Client: The target is a group-specific protein from the Bacillus cereus group, and the binder is a 93-residue minibinder.

Target sequence, possibly one domain of the protein: MLTQDQNITELKKQMNNIIQTLEKENQVKGKRMIDDIIKRYKSAVTILETKEHTSLSRVDFKIFGGVRAYLDCSSDYDNPVLGEMHKVEQSLQSILNESK

Starting binder: SGRVAEFVYNLLYYAGDGEVPPSKIEAVYDHLKGGEADKALDILVDLSYELDPDTVDHLLRYIIRVLEADPRYRDLAEKLKKVYEAFLRRVAQ

The predicted pose of the binder on its target:
């Protein structure tokens, strides 16, 4: 059984893995949109590290829509990072729903 | 081959924002694999009325792009473009 604090810790770990994956991928691709997605994820990690978890709000986070942003600039329809980003977006939404 | 069906599955699942029922995702996949393009199209038409308009806009654009890239799916791509045009007219009101 996971507590809210354990869920947020796991979420930050998953976000950092996505950042690392996208940074490695974009060394080859060099796309501005992928850099923007990376920035959104880094901002999300900072928010989770500094803001009280009971005060978290969906508007604090810019990673929602990240899968669609990636697909707007990439035809890599079977890239595992799609599943990773999707899972993180769903987990974050679930945490935000529980804060209400 | 099943590559197009796999790509469409991934789009419905990962870009659908949790709105697409898993049974419909599986049905579209199965119909595309089975060469039943018109049945897959029927489900996509239904989704274009059922899902949030922003989700429909993204999914239809991505799926059309996948289909256009494969000559075997040209006819389906053209039919789906007409579905997308009808969707745009609906949301413009």
């Amino acid at each position: 059984m996971l507590t809210q604090d354990q869920n947020i810790t796991e979420l930050k770990k998953q976000m950092n893995n996505i950042i690392q994956t996208l940074e490695k991928e974009n060394q080859v691709k060099g796309k501005r949109m992928i850099d923007d997605i990376i920035k959104r994820y880094k901002s999300a990690v900072t928010i989770l590290e500094t803001k009280e978890h009971t005060s978290l709000s969906r508007v604090d986070f810019k990673i929602f829509g990240g899968v669609r942003a990636y697909l707007d600039c990439s035809s890599d329809y079977d890239n595992p990072v799609l599943g990773e980003m999707h899972k993180v977006e769903q987990s974050l939404q679930s945490i935000l729903n529980e804060s209400k | 081959s099943g590559r197009v069906a796999e790509f469409v599955y991934n789009l419905l699942y990962y870009a659908g924002d949790g709105e697409v029922p898993p049974s419909k995702i599986e049905a579209v996949y199965d119909h595309l694999k089975g060469g039943e393009a018109d049945k897959a199209l029927d489900i996509l038409v239904d989704l274009s009325y059922e899902l949030d308009p922003d989700t429909v806009d993204h999914l239809l654009r991505y799926i059309i792009r996948v289909l256009e890239a494969d000559p075997r799916y040209r006819d389906l791509a053209e039919k789906l473009k007409k579905v997308y045009e009808a969707f745009l007219r609906r949301v413009a009101q």

How does this design sit on the target?

Consultant: Every structure and binding effect here is computed rather than measured. The binder docks through its first and fourth helices. On helix 1, Phe7, Asn10 and Leu11 gather around Tyr77 in a target loop, and Arg3 forms a salt bridge with the target's Asp78. Further along, binder Tyr14 rests against a target helix. Helix 4 reaches target Tyr77 through Arg65 and Val66, while its Thr55, His58, Arg61 and Tyr62 cover the target's helical stretch from Arg68 to Asp72. This design is our first running best.

Client: The first candidate is Y14A, in helix 1. The tyrosine lies against the target's Leu82, Gly83 and His86. What happens?

Consultant: The substitution is expected to reduce affinity greatly, and no reliable bound arrangement emerges. Alanine's methyl group probably cannot cover the surface that the broad ring does.

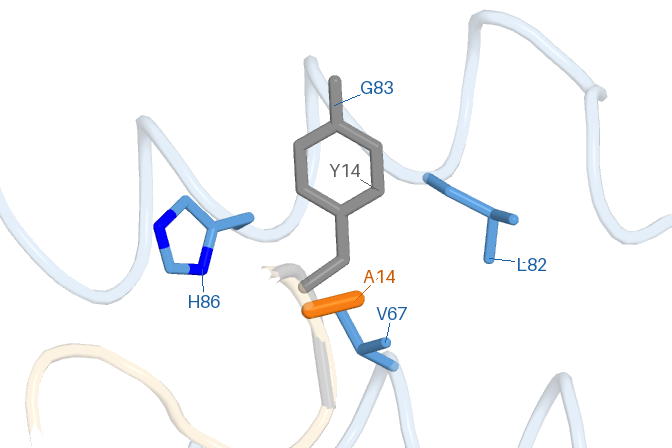
Y14A on the earlier pose beside target Leu82, Gly83 and His86, with the old side chain gray, the new one orange and target residues blue. Each close-up shows one of several predicted models, with close polar atoms joined by dashes; the text counts only contacts that most of the models share.

Client: What about L11R? That helix 1 leucine touches the target's Leu71 and Tyr77.

Consultant: A large drop in affinity is predicted. The complex is too uncertain for new contacts to be read, but placing a charge between those hydrophobic side chains is likely to be costly.

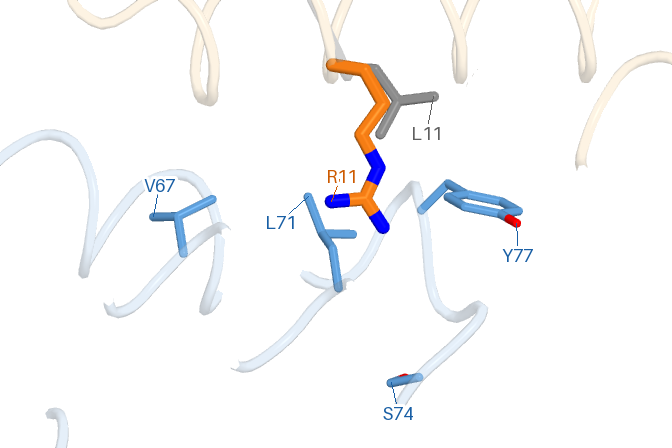
L11R overlaid on the earlier pose, near target Leu71 and Tyr77.

Client: In helix 4, Thr55 leans on the target's Arg68 and hydrogen-bonds to it. How does T55I fare?

Consultant: It is expected to reduce affinity sharply, leaving the binder without a convincing placement. Isoleucine keeps threonine's branching but is larger and has no hydroxyl, so either crowding or the missing hydrogen bond could be responsible.

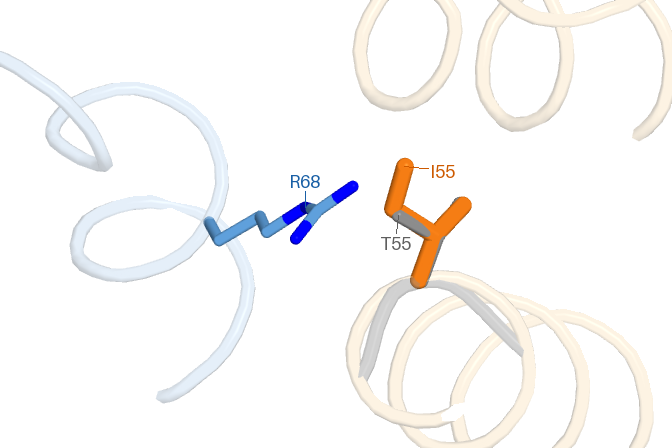
T55I on the earlier pose, next to target Arg68.

Client: Y62K is also in helix 4. The tyrosine packs against target Leu71 and Asp72, and hydrogen-bonds to Asp72 and the backbone of Arg68.

Consultant: Predicted affinity falls steeply, and the docking becomes uncertain. Lysine could in principle pair with an aspartate, but a flexible chain presumably cannot replace a rigid ring that both packs and positions a hydroxyl.

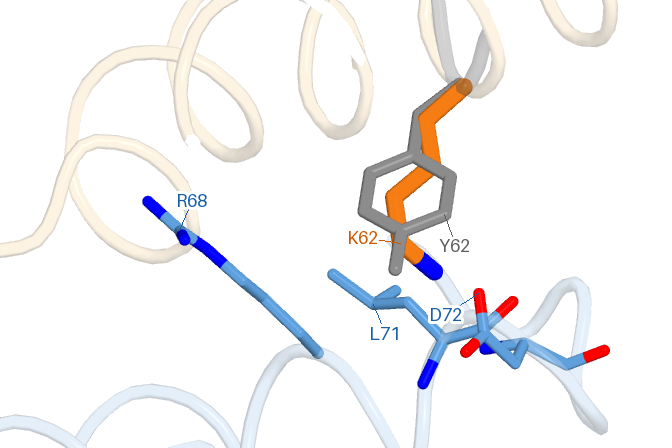
Y62K on the earlier pose, with target Arg68, Leu71 and Asp72.

Client: And V66M, where the helix 4 valine touches the target's Tyr77?

Consultant: Methionine is expected to reduce affinity by a wide margin. There is no dependable structure to inspect, though the longer side chain may not fit where compact valine meets the ring.

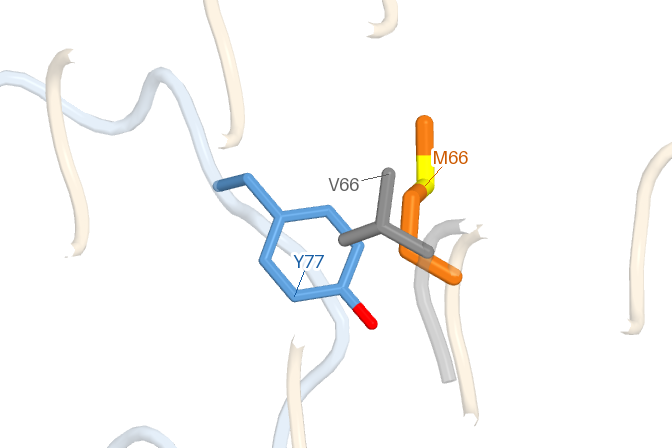
V66M placed on the earlier pose beside target Tyr77.

Client: Y62Q replaces the tyrosine facing target Arg68, Leu71 and Asp72 with a neutral amide. What follows?

Consultant: This candidate is expected to reduce affinity. The binder sits differently, and its Gln62 makes no lasting contact with the target. That suggests the ring helps hold the original arrangement.

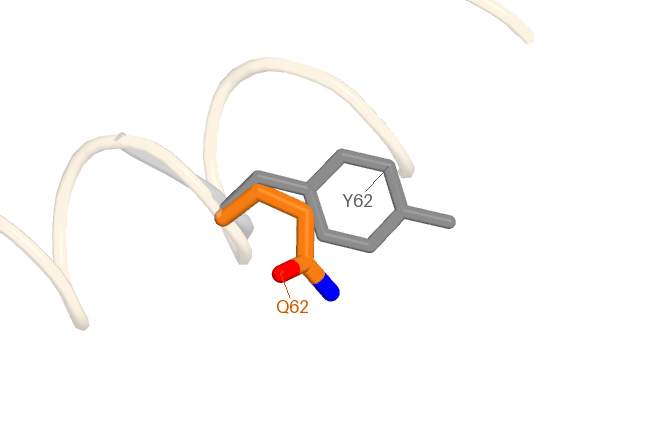
Y62Q with the old binder laid onto the new pose, and no target residue close enough to draw.

Client: Suppose the same tyrosine, with the same contacts, becomes arginine: Y62R.

Consultant: Much lower affinity is predicted, with no trustworthy binding mode. Arginine has a flat end and a charge complementary to target Asp72, but these apparently do not make up for the aromatic ring.

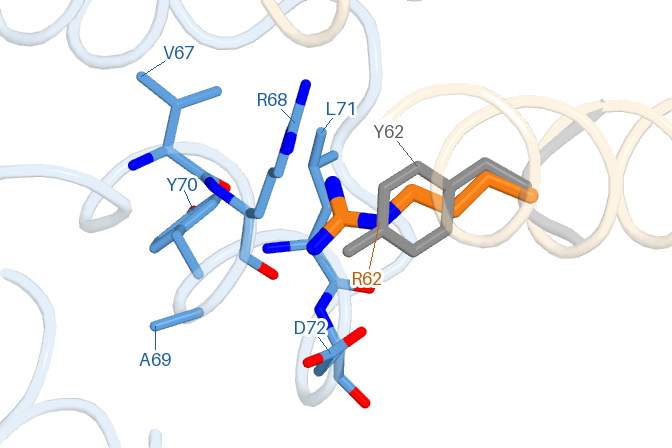
Y62R on the earlier pose, alongside target residues Val67 through Asp72.

Client: Y13F removes a hydroxyl from a helix 1 residue that only grazes the target's His86.

Consultant: That is expected to reduce affinity greatly, and the binder's placement becomes unclear. So marginal a contact does not explain the result.

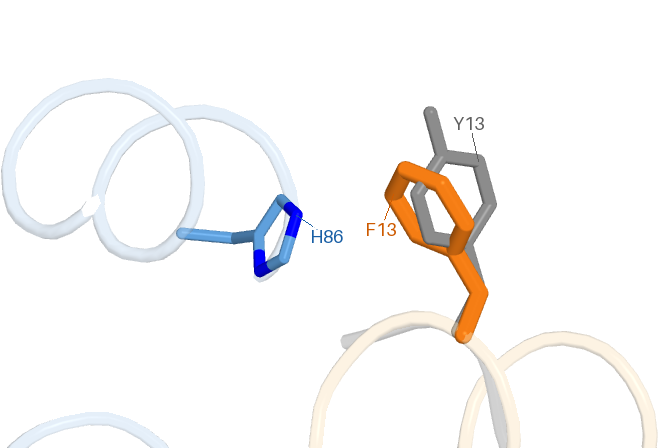
Y13F overlaid on the earlier pose near target His86.

Client: How about H58Y? The histidine, in helix 4, rests on the target's Arg68.

Consultant: The prediction is a severe loss of affinity. No new contacts can be trusted, but the larger ring may be hard to accommodate against that arginine.

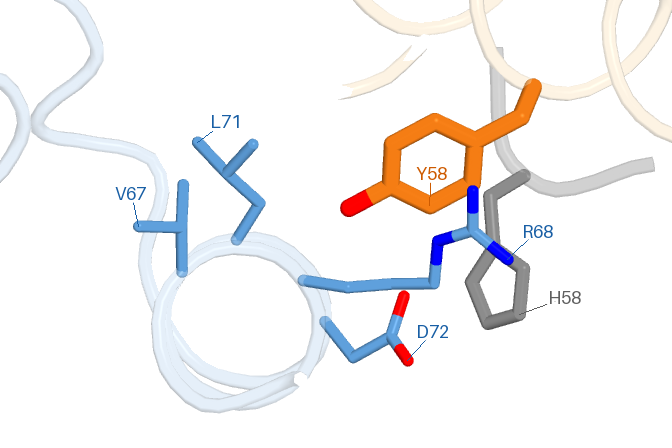
H58Y with target Val67, Arg68, Leu71 and Asp72.

Client: Ala15, in helix 1, hydrogen-bonds through its backbone to target Arg68. What does A15T do?

Consultant: It is expected to reduce affinity substantially, and no well-defined complex results. Threonine has the same backbone groups, so its branched side chain may be preventing the close approach that the bond needs.

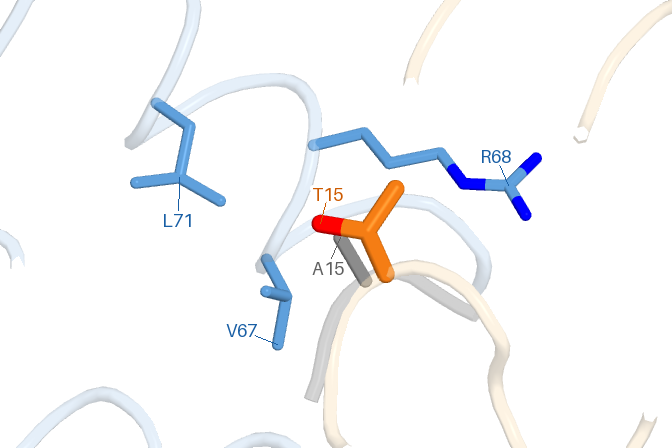
A15T on the earlier pose, with target Val67, Arg68 and Leu71.

Client: V45E is in helix 3, where the valine has no consistent contact with the target.

Consultant: This substitution is expected to enhance affinity, and it is carried forward in the new running best. Binder Glu45 makes no consistent target contact either, so the interface does not explain the gain. An effect on the binder's own helix or surface charge is possible.

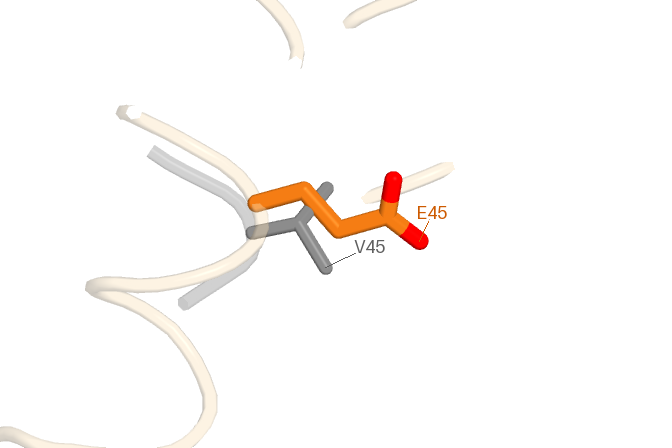
V45E, with no target residue near enough to draw.

Client: On that background comes F7I. The helix 1 phenylalanine lies against target Tyr77 and Asp78.

Consultant: Predicted affinity drops far below that of the running best. Ile7 still touches target Tyr77 but not Asp78. Binder Asn10 also loses its hydrogen bond to the Tyr77 backbone, and binder Leu11 stops packing on that residue. The phenyl ring seems to help seat its neighbours against the loop.

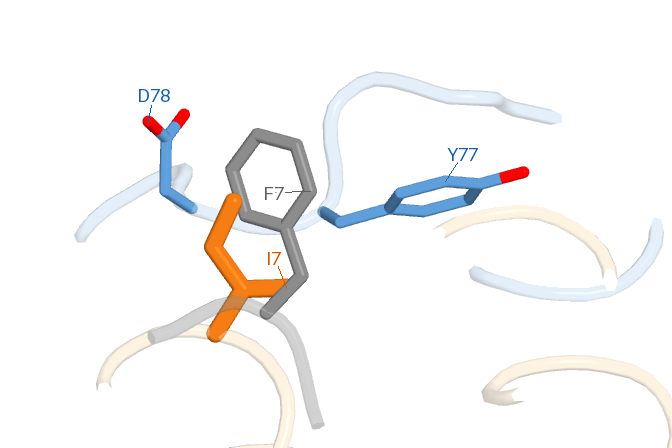
F7I beside target Tyr77 and Asp78.

Client: L11V shortens the helix 1 leucine that meets target Leu71 and Tyr77. What is the result?

Consultant: Valine is expected to enhance affinity, so it joins V45E in the running best. Val11 touches only target Tyr77, and binder Arg65 stops packing on that ring while keeping its hydrogen bonds. Lost contacts do not account for a gain, though a smaller nonpolar residue may let the surfaces settle together more easily.

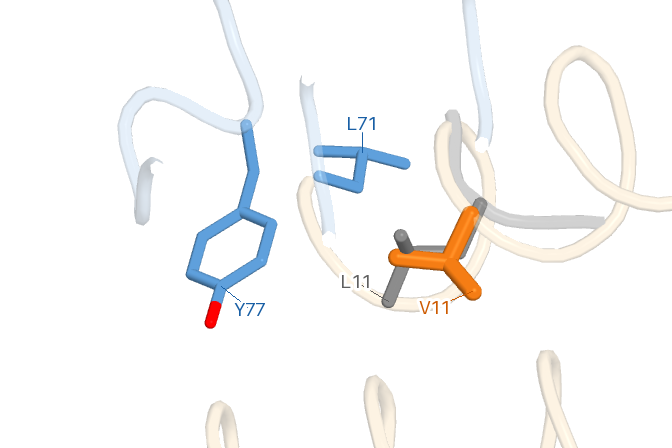
L11V with target Leu71 and Tyr77.

Client: Next is R65L, in helix 4. The arginine hydrogen-bonds to target Tyr77 and to the backbone of target Leu71 and Ser74.

Consultant: A major reduction in affinity is expected, and the bound position is unresolved. Leucine's side chain cannot donate hydrogen bonds, so the substitution probably removes a tie between the binder and both the target's helix and its loop.

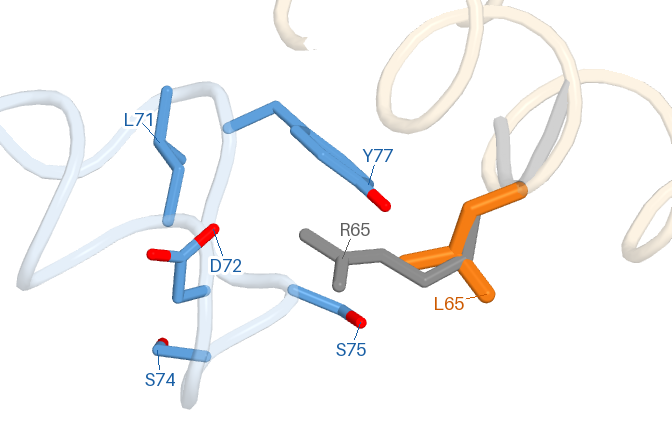
R65L on the earlier pose, near target Leu71, Ser74 and Tyr77.

Client: What of Y62E? In the running best, the tyrosine keeps its hydrogen bonds and packs against target Arg68 as well as Leu71 and Asp72.

Consultant: Glutamate is expected to reduce affinity heavily, with no credible docking. Besides removing the ring, it would put a negative charge near target Asp72, which is likely to repel it.

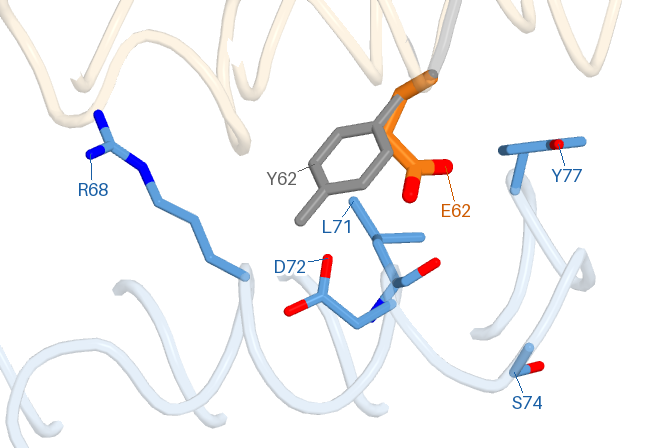
Y62E on the earlier pose, near target Arg68, Leu71 and Asp72.

Client: E6R reverses a charge in helix 1, where the glutamate has no stable target contact.

Consultant: The change is expected to enhance affinity, and the running best now carries it with V45E and L11V. Arg6 lies against target Asp78 and forms a salt bridge with it, while binder Asn10 gains a hydrogen bond to the same aspartate. Giving this acidic loop residue a positive partner is the likely benefit.

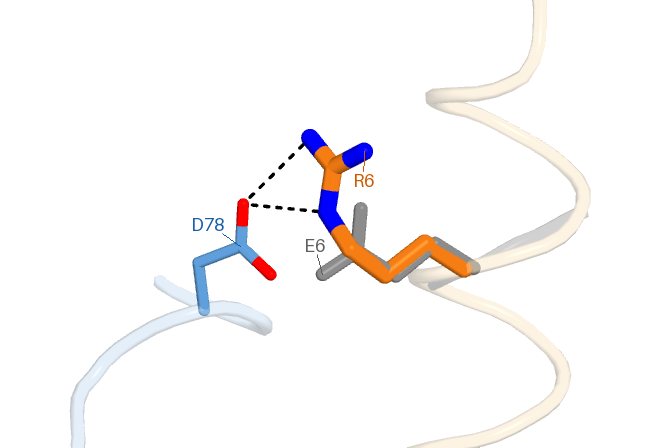
E6R next to target Asp78.

Client: F7R puts arginine in the next position, replacing the ring that rests on target Tyr77 and Asp78.

Consultant: Lower affinity is predicted. Arg7 touches both residues and forms a salt bridge with Asp78, and binder Thr55 gains packing on target Arg68. However, binder Arg6 and Asn10 both lose their hold on Asp78. The arginines appear to compete for one partner, so the new bridge displaces existing interactions.

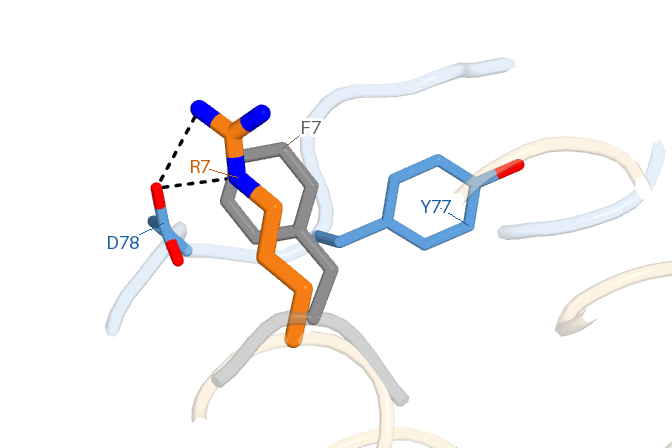
F7R with target Tyr77 and Asp78.

Client: How does Y62Q behave on the present running best, where the tyrosine contacts target Arg68, Leu71 and Asp72?

Consultant: Here it is expected to reduce affinity greatly. Gln62 touches target Leu71 and hydrogen-bonds to its backbone, as well as to target Asp72 and Tyr77. Binder Thr55 gains packing on target Arg68, and binder Arg65 a hydrogen bond to target Ser75. These additions apparently cannot offset losing the ring and its contacts with Arg68.

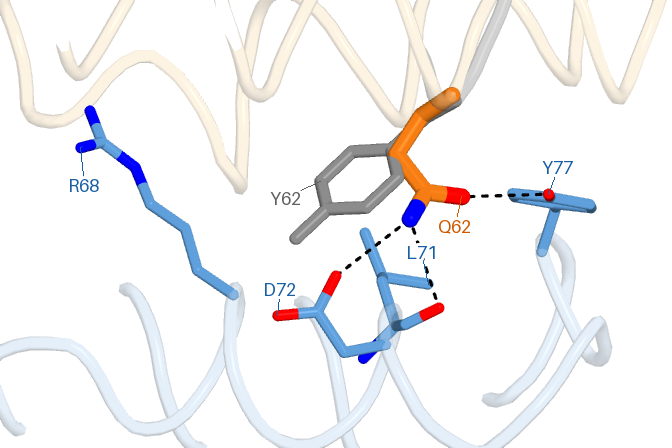
Y62Q among target Arg68, Leu71, Asp72 and Tyr77.

Client: And Y14R, at the helix 1 tyrosine covering target Leu82, Gly83 and His86?

Consultant: Affinity is predicted to fall a long way. The binder shifts, its Arg14 finds no steady partner, and its Tyr62 no longer packs on target Arg68. Together with the alanine result, this suggests that the patch needs a broad ring, which length alone cannot replace.

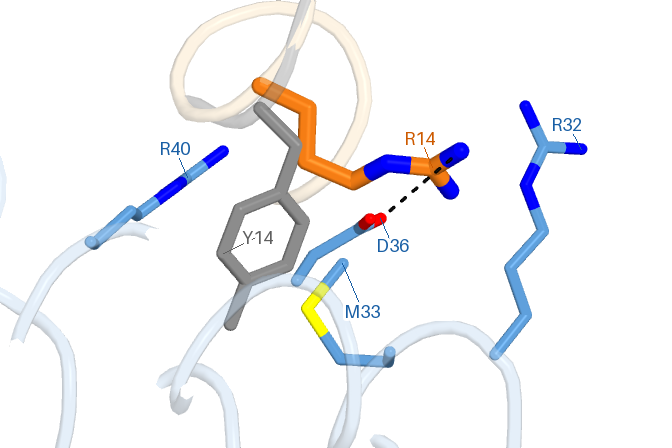
Y14R with the old binder laid onto the new pose, near target Arg32, Met33, Asp36 and Arg40.

Client: Which design comes out best overall?

Consultant: The one combining E6R, L11V and V45E, which together are expected to enhance affinity greatly over the start. Its interface is predicted with confidence.

Final binder: SGRVARFVYNVLYYAGDGEVPPSKIEAVYDHLKGGEADKALDILEDLSYELDPDTVDHLLRYIIRVLEADPRYRDLAEKLKKVYEAFLRRVAQ

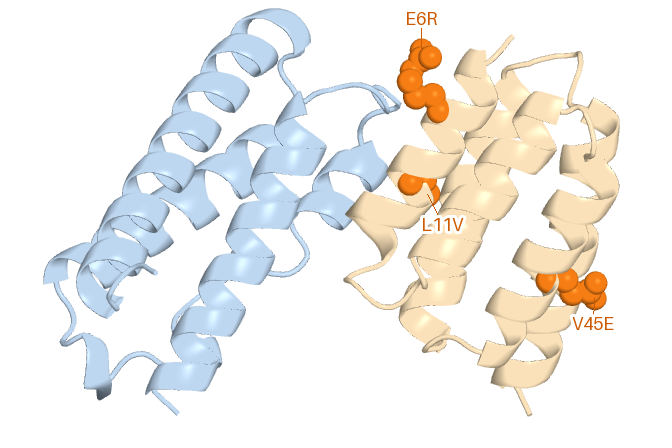
The whole final complex, with the target pale blue, the binder pale orange and the side chains from E6R, L11V and V45E as orange spheres.

Client: So what does this target want from a binder?

Consultant: The predictions favor aromatic rings at binder positions 7, 14 and 62: phenylalanine against target Tyr77 and Asp78, one tyrosine over Leu82, Gly83 and His86, and another across Arg68, Leu71 and Asp72. Every replacement tried at these positions lowers predicted affinity, even when it adds polar contacts.

Around target Tyr77, they favor compact nonpolar side chains, the binder's Val11 and Val66, with hydrogen bonds from its Asn10 and Arg65. Near target Arg68, the binder's Ala15, Thr55 and His58 each fare better than the bulkier residue tried. Positive charge suits the target's aspartates, with binder Arg6 pairing with Asp78 and binder Arg61 with Asp72, although no candidate tests Arg61. The binder's Tyr13 and Glu45 are also preferred, for reasons the contacts do not reveal.

The predictions argue against a charge at binder position 11, extra bulk at 15, 55, 58 or 66, and removing the hydrogen-bonding side chain at 65. They also disfavor trading an interface ring for a possible salt bridge, particularly one that competes with a bridge already in place.